# Designing an antibody Fv against a Spo0A-domain protein

The target was a Flavonifractor protein containing the C-terminal domain of the sporulation initiation factor Spo0A; the sequence used may represent only one domain.

Target sequence: MEIAARLRQLGFPSNYVGFPYLACAISLVQTEPEYLYQVFKCLYPAVATAFQTSAACVERDIRTLLCAYWRSGGQPLLQAISPRPLTARPTVSELIALLSGYFQDVGDL

Starting Fv: VH: EVQLVESGGGLVQPGGSLRLSCAASGFTIRYHAVHWVRQAPGKGLEWVGWILASISMTDYADSVKGRFTISADTSKNTAYLQMNSLRAEDTAVYYCARGMSVLHYWGQGTLVTVSS VL: DIQMTQSPSSLSASVGDRVTITCRASQDILDSLAWYQQKPGKAPKLLIYSADTLESGVPSRFSGSGSGTDFTLTISSLQPEDFATYYCQQYLFFPLTFGQGTKVEIK

The two are predicted to dock like this:
Amino acid sequence: MEIAARLRQLGFPSNYVGFPYLACAISLVQTEPEYLYQVFKCLYPAVATAFQTSAACVERDIRTLLCAYWRSGGQPLLQAISPRPLTARPTVSELIALLSGYFQDVGDL
Amino acid sequence: EVQLVESGGGLVQPGGSLRLSCAASGFTIRYHAVHWVRQAPGKGLEWVGWILASISMTDYADSVKGRFTISADTSKNTAYLQMNSLRAEDTAVYYCARGMSVLHYWGQGTLVTVSS
Amino acid sequence: DIQMTQSPSSLSASVGDRVTITCRASQDILDSLAWYQQKPGKAPKLLIYSADTLESGVPSRFSGSGSGTDFTLTISSLQPEDFATYYCQQYLFFPLTFGQGTKVEIK
């Protein structure tokens, strides 16, 4: 199942431009997990290149998507796939790490 | 130098089909988002859809969803717009453009006329 | 879908005039707004992105302002090459949407 389809199944709104940014970021982390160590230096610039934008815009637009998701009642779904309690809305990098780990696990099934 | 060149436009009857090409040079289309934007004669710009081949993502405007398909052939460095069930309101110049938040690189456009 | 409404639809101006074009979004788009210039028979050219950031190579007489729902493009001293149609475009949400355009004509 494609990363975008899995994001839709979790209830992420696909009408945000942060949606493809998030999908792209997850794809990169799945092939190169070391991106998670240097998100602003490596991961976001790589996504930004694909979309002709800036690393700052990538992070902000994914955060805007995440804020909408959290506000609209997505947190129970995200908690259900999280190995740890979500006491607050995760950061963008924490979200990418969580989703890339989860999608890797279900992809193995 | 980044360049996008559209081709394949022409005259087609309502209900017909046409495939447009967007040949890219100066970058690898696999790793960059490419959009189709159209402009009816004397009218404004309308986003049609986009593709990012590296993650197999496409999306479309509601006005074309189900009738148009965007694809890419990365070995030819070319994106395609397959237009089916064409209607008179699809008459426009069709541009391909690179980017999402900033559409800096545009092709010259190709005209599609849908009429009897 | 986010509607983008430009004002005015057209205007007539002389070389040297200060020109102001407005763009209103139907809902909050933060600063995710671009301005394009289009001349007849040509593809659009990016002028401004992020509401107020001038694209490389664009003359400094162009400036943008605004956030949220209300945005403005200003040309401080109109030049002969600035007679064109101008479009705003939001890029926070799909579908990407453009304003209907503002035609700037010679008076």

The site combined helical residues, including Val17, Pro20, Phe51 and Arg60, with loop residues such as Asn15, Tyr16, Gln52 and Thr53. Antibody residues are labelled VH or VL and numbered sequentially along each chain; unlabelled residues belong to the target. Each candidate was made from the incumbent, the best design so far, and compared with it.

All structures and binding effects here are model predictions, not experimental findings.

## Candidate 1

VL Leu30Phe appeared detrimental to predicted binding. In CDR-L1, the leucine had grazed Thr64, and the ring only brushed Arg60 and Thr64, while VH Tyr105 lost its packing against Gln52. The added bulk apparently found no pocket to fill.

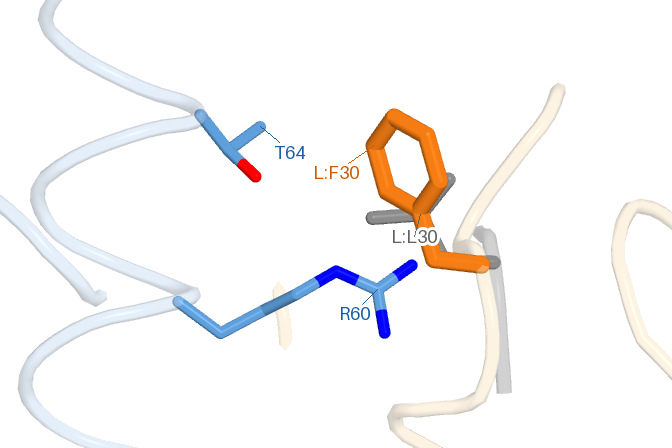
VL Leu30Phe beside Arg60 and Thr64, with the old side chain gray, the new one orange and target residues blue. Here and below, any dashes link polar atoms that lie close in one sampled model; the text follows the consensus of the predictions, so the two can differ.

## Candidate 2

For VH Ser56Arg/VL Leu92Arg/VL Phe94Tyr, the computed effect on binding was strongly unfavorable. VH Ser56 had lain near Glu2, VL Leu92 had hydrogen-bonded backbone to backbone with Val17, and VL Phe94 had packed against Asn15, Tyr16, Val17 and Pro20. The variant could not be placed reliably. Added charge or polarity may have disturbed this partly nonpolar patch, but no replacement was isolated.

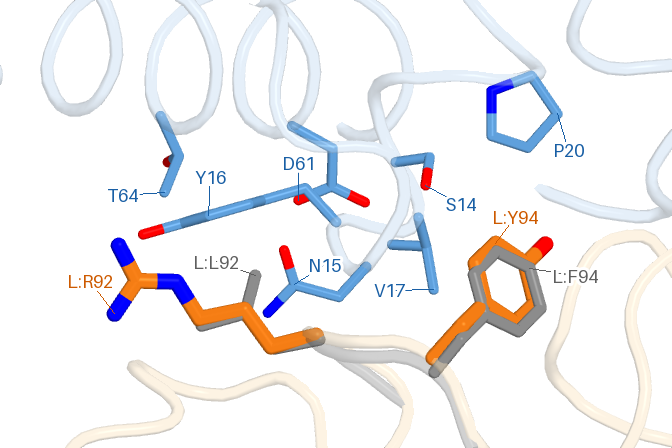
VL Phe94Tyr and VL Leu92Arg, overlaid on the earlier pose near Asn15, Tyr16, Val17 and Pro20.

## Candidate 3

The VH Thr58Ser variant was predicted to associate more readily than the incumbent, and replaced it. Neither side chain at this CDR-H2 position touched the target consistently, and VH Tyr105 lost its packing on Gln52. The contacts did not explain the gain.

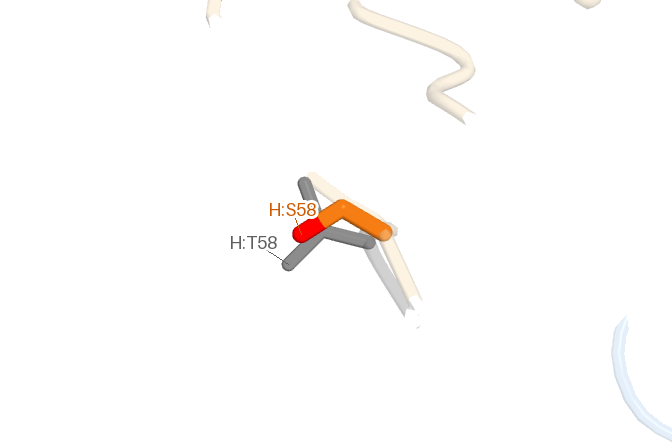
VH Thr58Ser, with no target residue close enough to draw.

## Candidate 4

VH Val102Lys/VH Leu103Asp/VL Ser32Ala rendered the Fv a more potent binder in the model, and all three were carried forward. In CDR-H3, VH Lys102 formed a backbone-to-backbone hydrogen bond with Gln52, which the valine had only skimmed, and VH Arg98 gained packing on Gln52. VH position 103 made no lasting contact before or after. VL Ala32 gave up the serine's hydrogen bond to Arg60. A closer fit around Gln52 plausibly outweighed that loss.

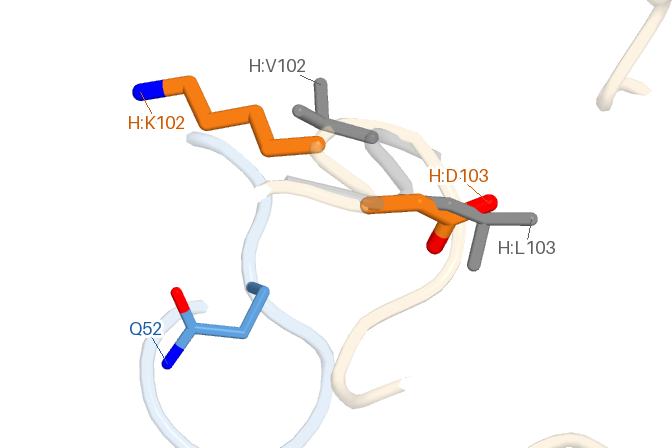
VH Val102Lys and VH Leu103Asp near Gln52.

## Candidate 5

For VL Leu92Ser, the predicted call was no difference, so the incumbent stayed. The backbone hydrogen bond to Val17 survived, suggesting that this CDR-L3 position contributed mainly through its main chain.

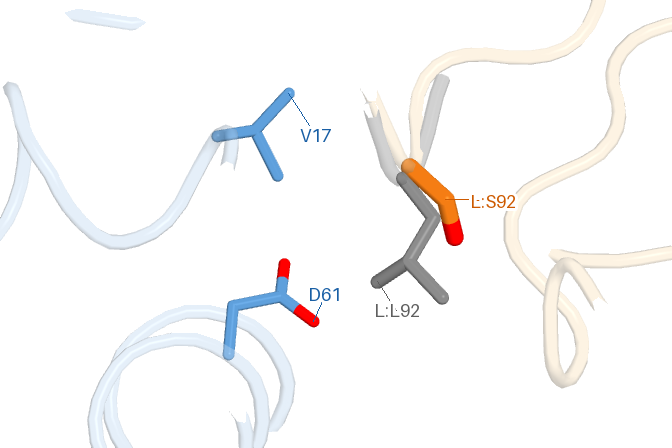
VL Leu92Ser near Val17 and Asp61.

## Candidate 6

VH Asp59Asn/VH Ser101Thr/VL Phe93Trp appeared to weaken modelled binding and was dropped. VH Asn59 remained marginal to Ser14, and VH Thr101 kept the serine's hydrogen bonds to Thr53 and the Gln52 backbone. VL Trp93 added packing on Asn15 to that on Tyr16. With the contacts preserved or extended, the decline had no evident cause.

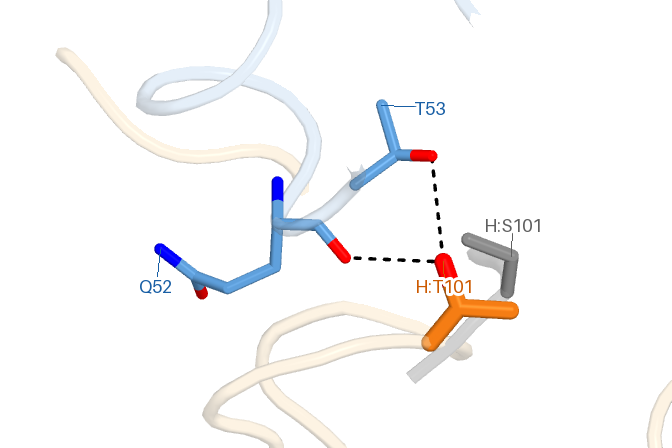
VH Ser101Thr beside Gln52 and Thr53.

## Candidate 7

VH Tyr31Trp/VH Gly99Pro/VL Phe94Leu had an unfavorable effect on predicted binding. VH Trp31 still just reached Ala50, and VL Leu94 retained the phenylalanine's contacts. VH Pro99, however, lost the glycine's light touch on Phe51 and Gln52, and the hydrogen bonds from VH Ser101 to Thr53 and VH Lys102 to Gln52 disappeared. Proline restricts the backbone and may have reshaped CDR-H3, although it was not tested alone.

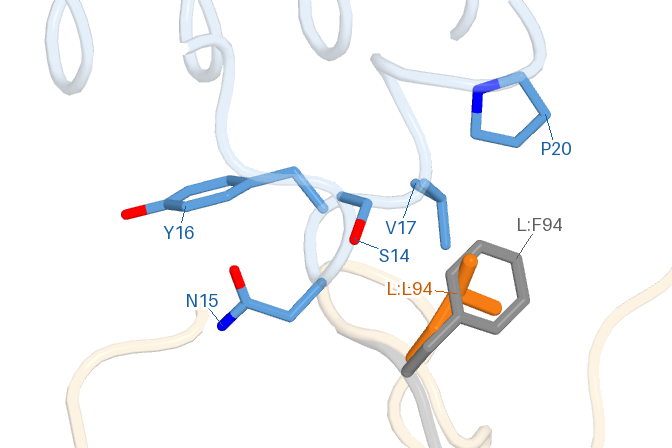
VL Phe94Leu against Asn15, Tyr16, Val17 and Pro20.

## Candidate 8

The VH His32Tyr/VH Arg98Lys/VL Asp31Glu variant was expected to associate about as readily as the incumbent, which was retained. VH Tyr32 lost the histidine's hydrogen bond to the Thr49 backbone but packed on both Thr49 and Gln52. VH Lys98 kept the packing on Gln52 without the arginine's hydrogen bond, and VL Glu31 preserved the salt bridge to Arg60. Either the lost bonds mattered little or the new packing compensated.

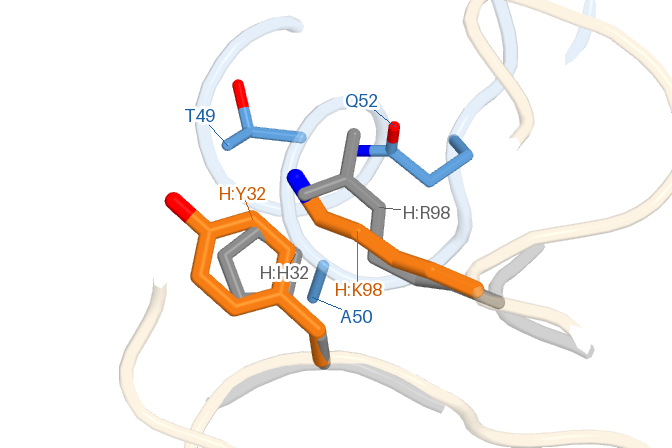
VH His32Tyr and VH Arg98Lys near Thr49, Ala50 and Gln52.

## Candidate 9

VH Asp59Leu/VL Asp31Tyr/VL Leu96Phe left the Fv far less potent in predicted binding. VL Tyr31 merely brushed Arg60, where the aspartate had formed a salt bridge, and VH His32 lost its hydrogen bond to Thr49. VH Leu59 stayed peripheral to Ser14, while VL Phe96 turned a faint contact with Val17 into packing. Removing the arginine's charge partner was a likely contributor, though unproven.

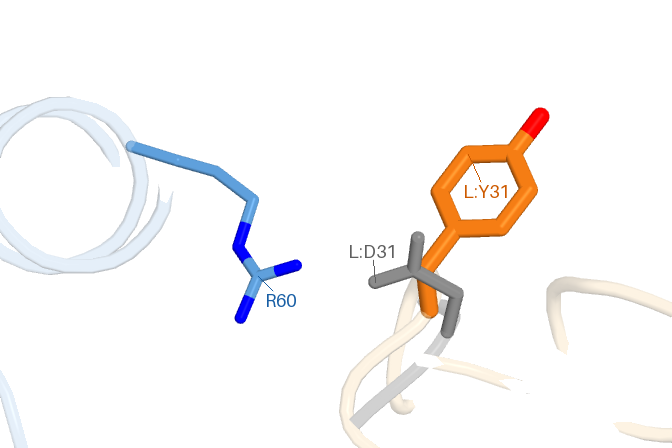
VL Asp31Tyr beside Arg60.

## Candidate 10

For VH Met57Arg/VL Ala32Trp/VL Phe94Ser, the computed call was much worse. VH Met57 had rested on Ala4, Phe19, Pro20 and Ala23, VL Ala32 had sat near Arg60, and VL Phe94 had covered Asn15 through Val17 and Pro20. No dependable pose emerged afterward. A charge on the nonpolar patch, crowding near Arg60 or the loss of the ring could each have been responsible.

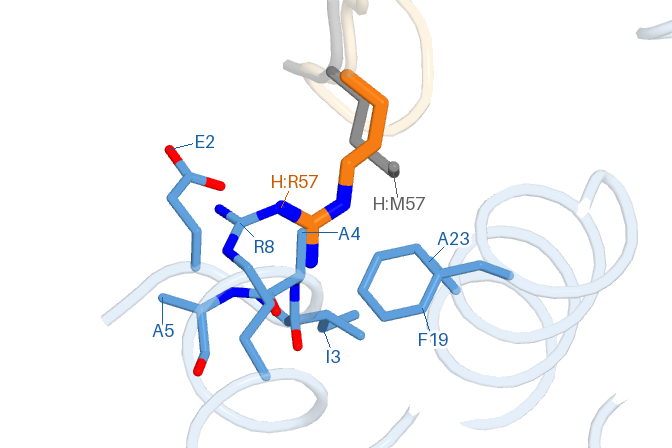
VH Met57Arg, overlaid on the earlier pose near Ala4, Phe19 and Ala23.

## Candidate 11

VH Ala53Pro/VH His104Ser/VL Tyr91Asn appeared beneficial to predicted binding and became the incumbent. Neither VH position engaged the target steadily before or after, VL Asn91 grazed Val17 as the tyrosine had, and VH Ser101 lost its hydrogen bond to Thr53. These contacts offered no explanation; an indirect effect on loop shape was possible.

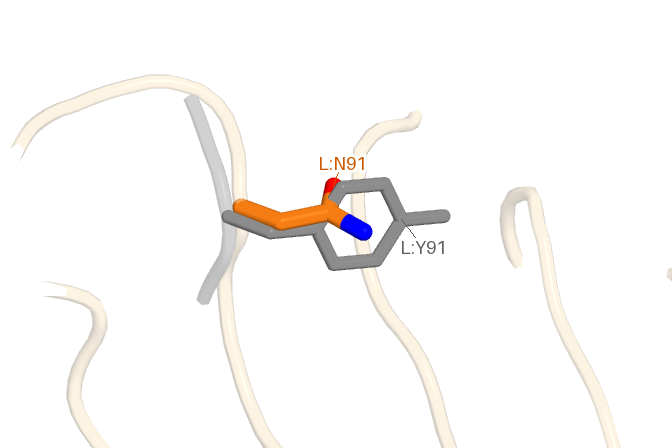
VL Tyr91Asn, with no target residue near enough to show.

## Candidate 12

The modelled effect of VL Leu30Ile on binding was neutral, and it was not adopted. The leucine by now packed on Arg60; isoleucine did likewise and also reached Thr64. Together with candidate 1, this suggested that a medium aliphatic side chain suited the position better than a ring.

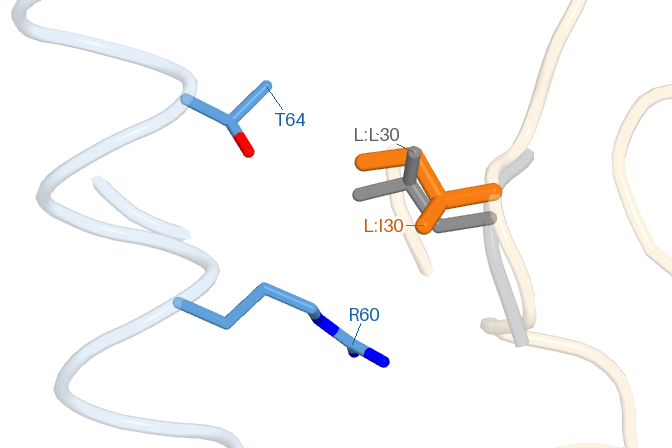
VL Leu30Ile beside Arg60 and Thr64.

## Candidate 13

The VH His32Phe/VH Ser56Thr/VH Asp103Ser variant was predicted to associate about as readily as the incumbent, which stayed. VH Phe32 extended the histidine's packing on Thr49 to Gln52, much as tyrosine had. VH Thr56 and VH Ser103 kept their predecessors' slight contacts with Glu2 and Gln52, respectively. VH position 32 thus seemed to accept several kinds of ring.

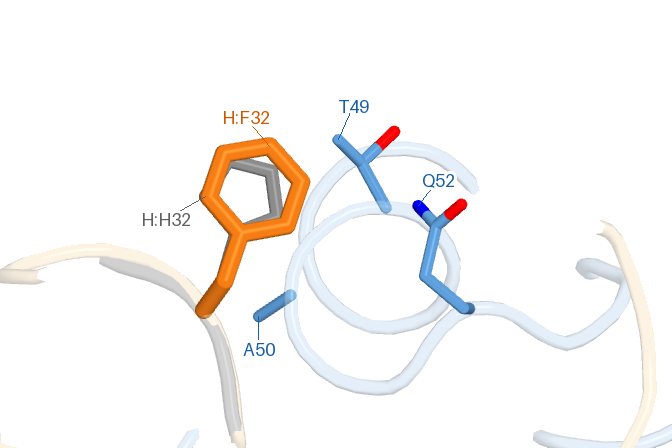
VH His32Phe near Thr49, Ala50 and Gln52.

## Candidate 14

VH Tyr31Phe/VH Lys102Pro/VL Phe93Tyr made the Fv a far less potent binder in the model. VH Phe31 remained at the edge of Ala50, and VL Tyr93 still packed on Tyr16. VH Pro102 kept the lysine's packing on Thr53 but lost the backbone hydrogen bond to Gln52. Proline lacks an amide hydrogen and stiffens a loop, making it the leading suspect.

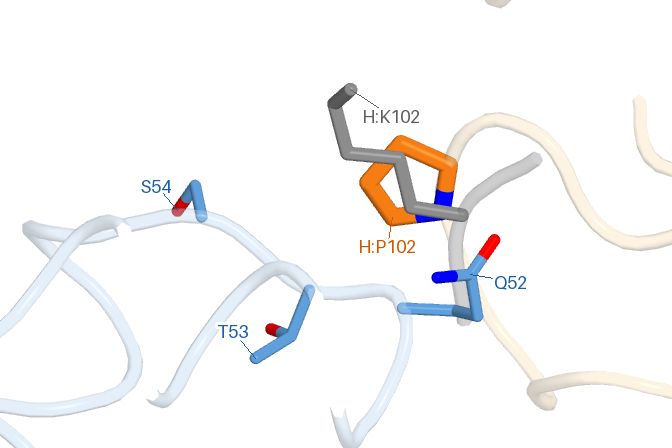
VH Lys102Pro beside Gln52, Thr53 and Ser54.

## Candidate 15

For VH Leu52Asn/VH Lys102Ser/VH Asp103Leu, the predicted call was far worse. VH Leu52 had packed on Phe51, whereas the polar asparagine only skimmed Ala50 and Phe51. VH Ser102 lost both the Gln52 backbone bond and the Thr53 packing, and VH Leu103 drew away from Gln52. New packing by VH Ile55 on Pro20 and VH Met100 on Val17 and Tyr21 apparently could not offset the looser hold around Phe51 and Gln52.

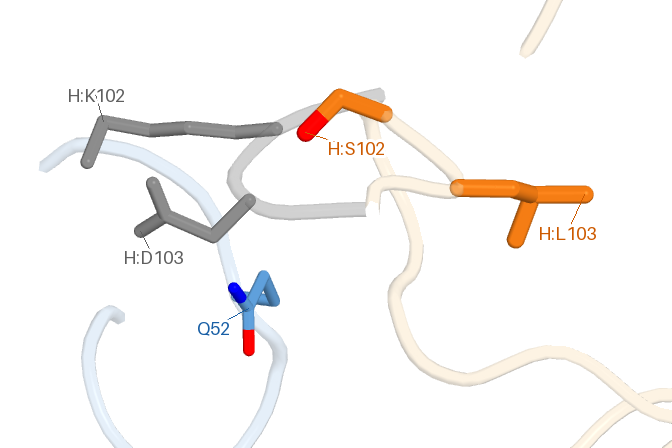
VH Lys102Ser and VH Asp103Leu near Gln52, with the old binder overlaid on the new pose.

## The resulting design

Candidate 11 was the best overall, carrying VH Ala53Pro/Thr58Ser/Val102Lys/Leu103Asp/His104Ser and VL Ser32Ala/Tyr91Asn. It was predicted to bind far better than the starting Fv, with a confidently modelled interface.

Final Fv: VH: EVQLVESGGGLVQPGGSLRLSCAASGFTIRYHAVHWVRQAPGKGLEWVGWILPSISMSDYADSVKGRFTISADTSKNTAYLQMNSLRAEDTAVYYCARGMSKDSYWGQGTLVTVSS VL: DIQMTQSPSSLSASVGDRVTITCRASQDILDALAWYQQKPGKAPKLLIYSADTLESGVPSRFSGSGSGTDFTLTISSLQPEDFATYYCQQNLFFPLTFGQGTKVEIK

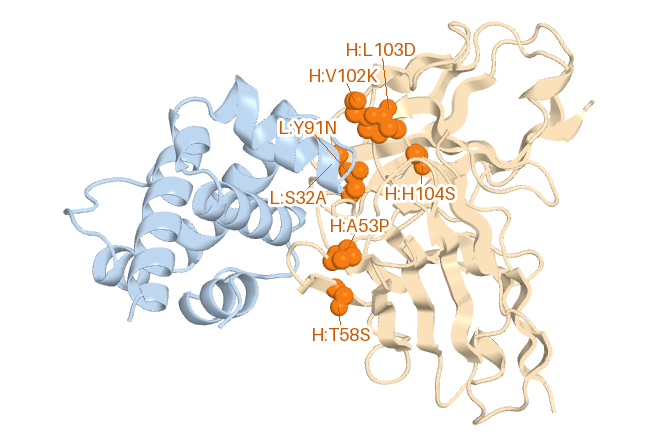
The final complex, with the target pale blue, the Fv pale orange and side chains that differ from the start as orange spheres.

## What the target wanted from a binder

The predictions favored nonpolar cover over Phe19, Pro20 and Phe51, supplied by VH Trp50, Leu52 and Met57, with VH Ile55 on Cys24. They also favored rings at VL 93 and 94 against the Asn15–Val17 stretch, a ring at VH 32 on Thr49, and an acid at VL 31 with an aliphatic residue at VL 30 facing Arg60.

Backbone hydrogen bonds tied VH Ala33 to Ala50, VL Leu92 to Val17, VL Phe94 to Asn15 and VH Lys102 to Gln52. Every candidate that lost the last of these fared worse, whereas some side-chain hydrogen bonds seemed expendable.

The models argued against phenylalanine at VL 30. More tentatively, since these replacements came in groups, they disfavored proline at VH 99 or 102, polar or charged residues at VH 52, VH 57 or VL 94, and removal of the acid opposite Arg60.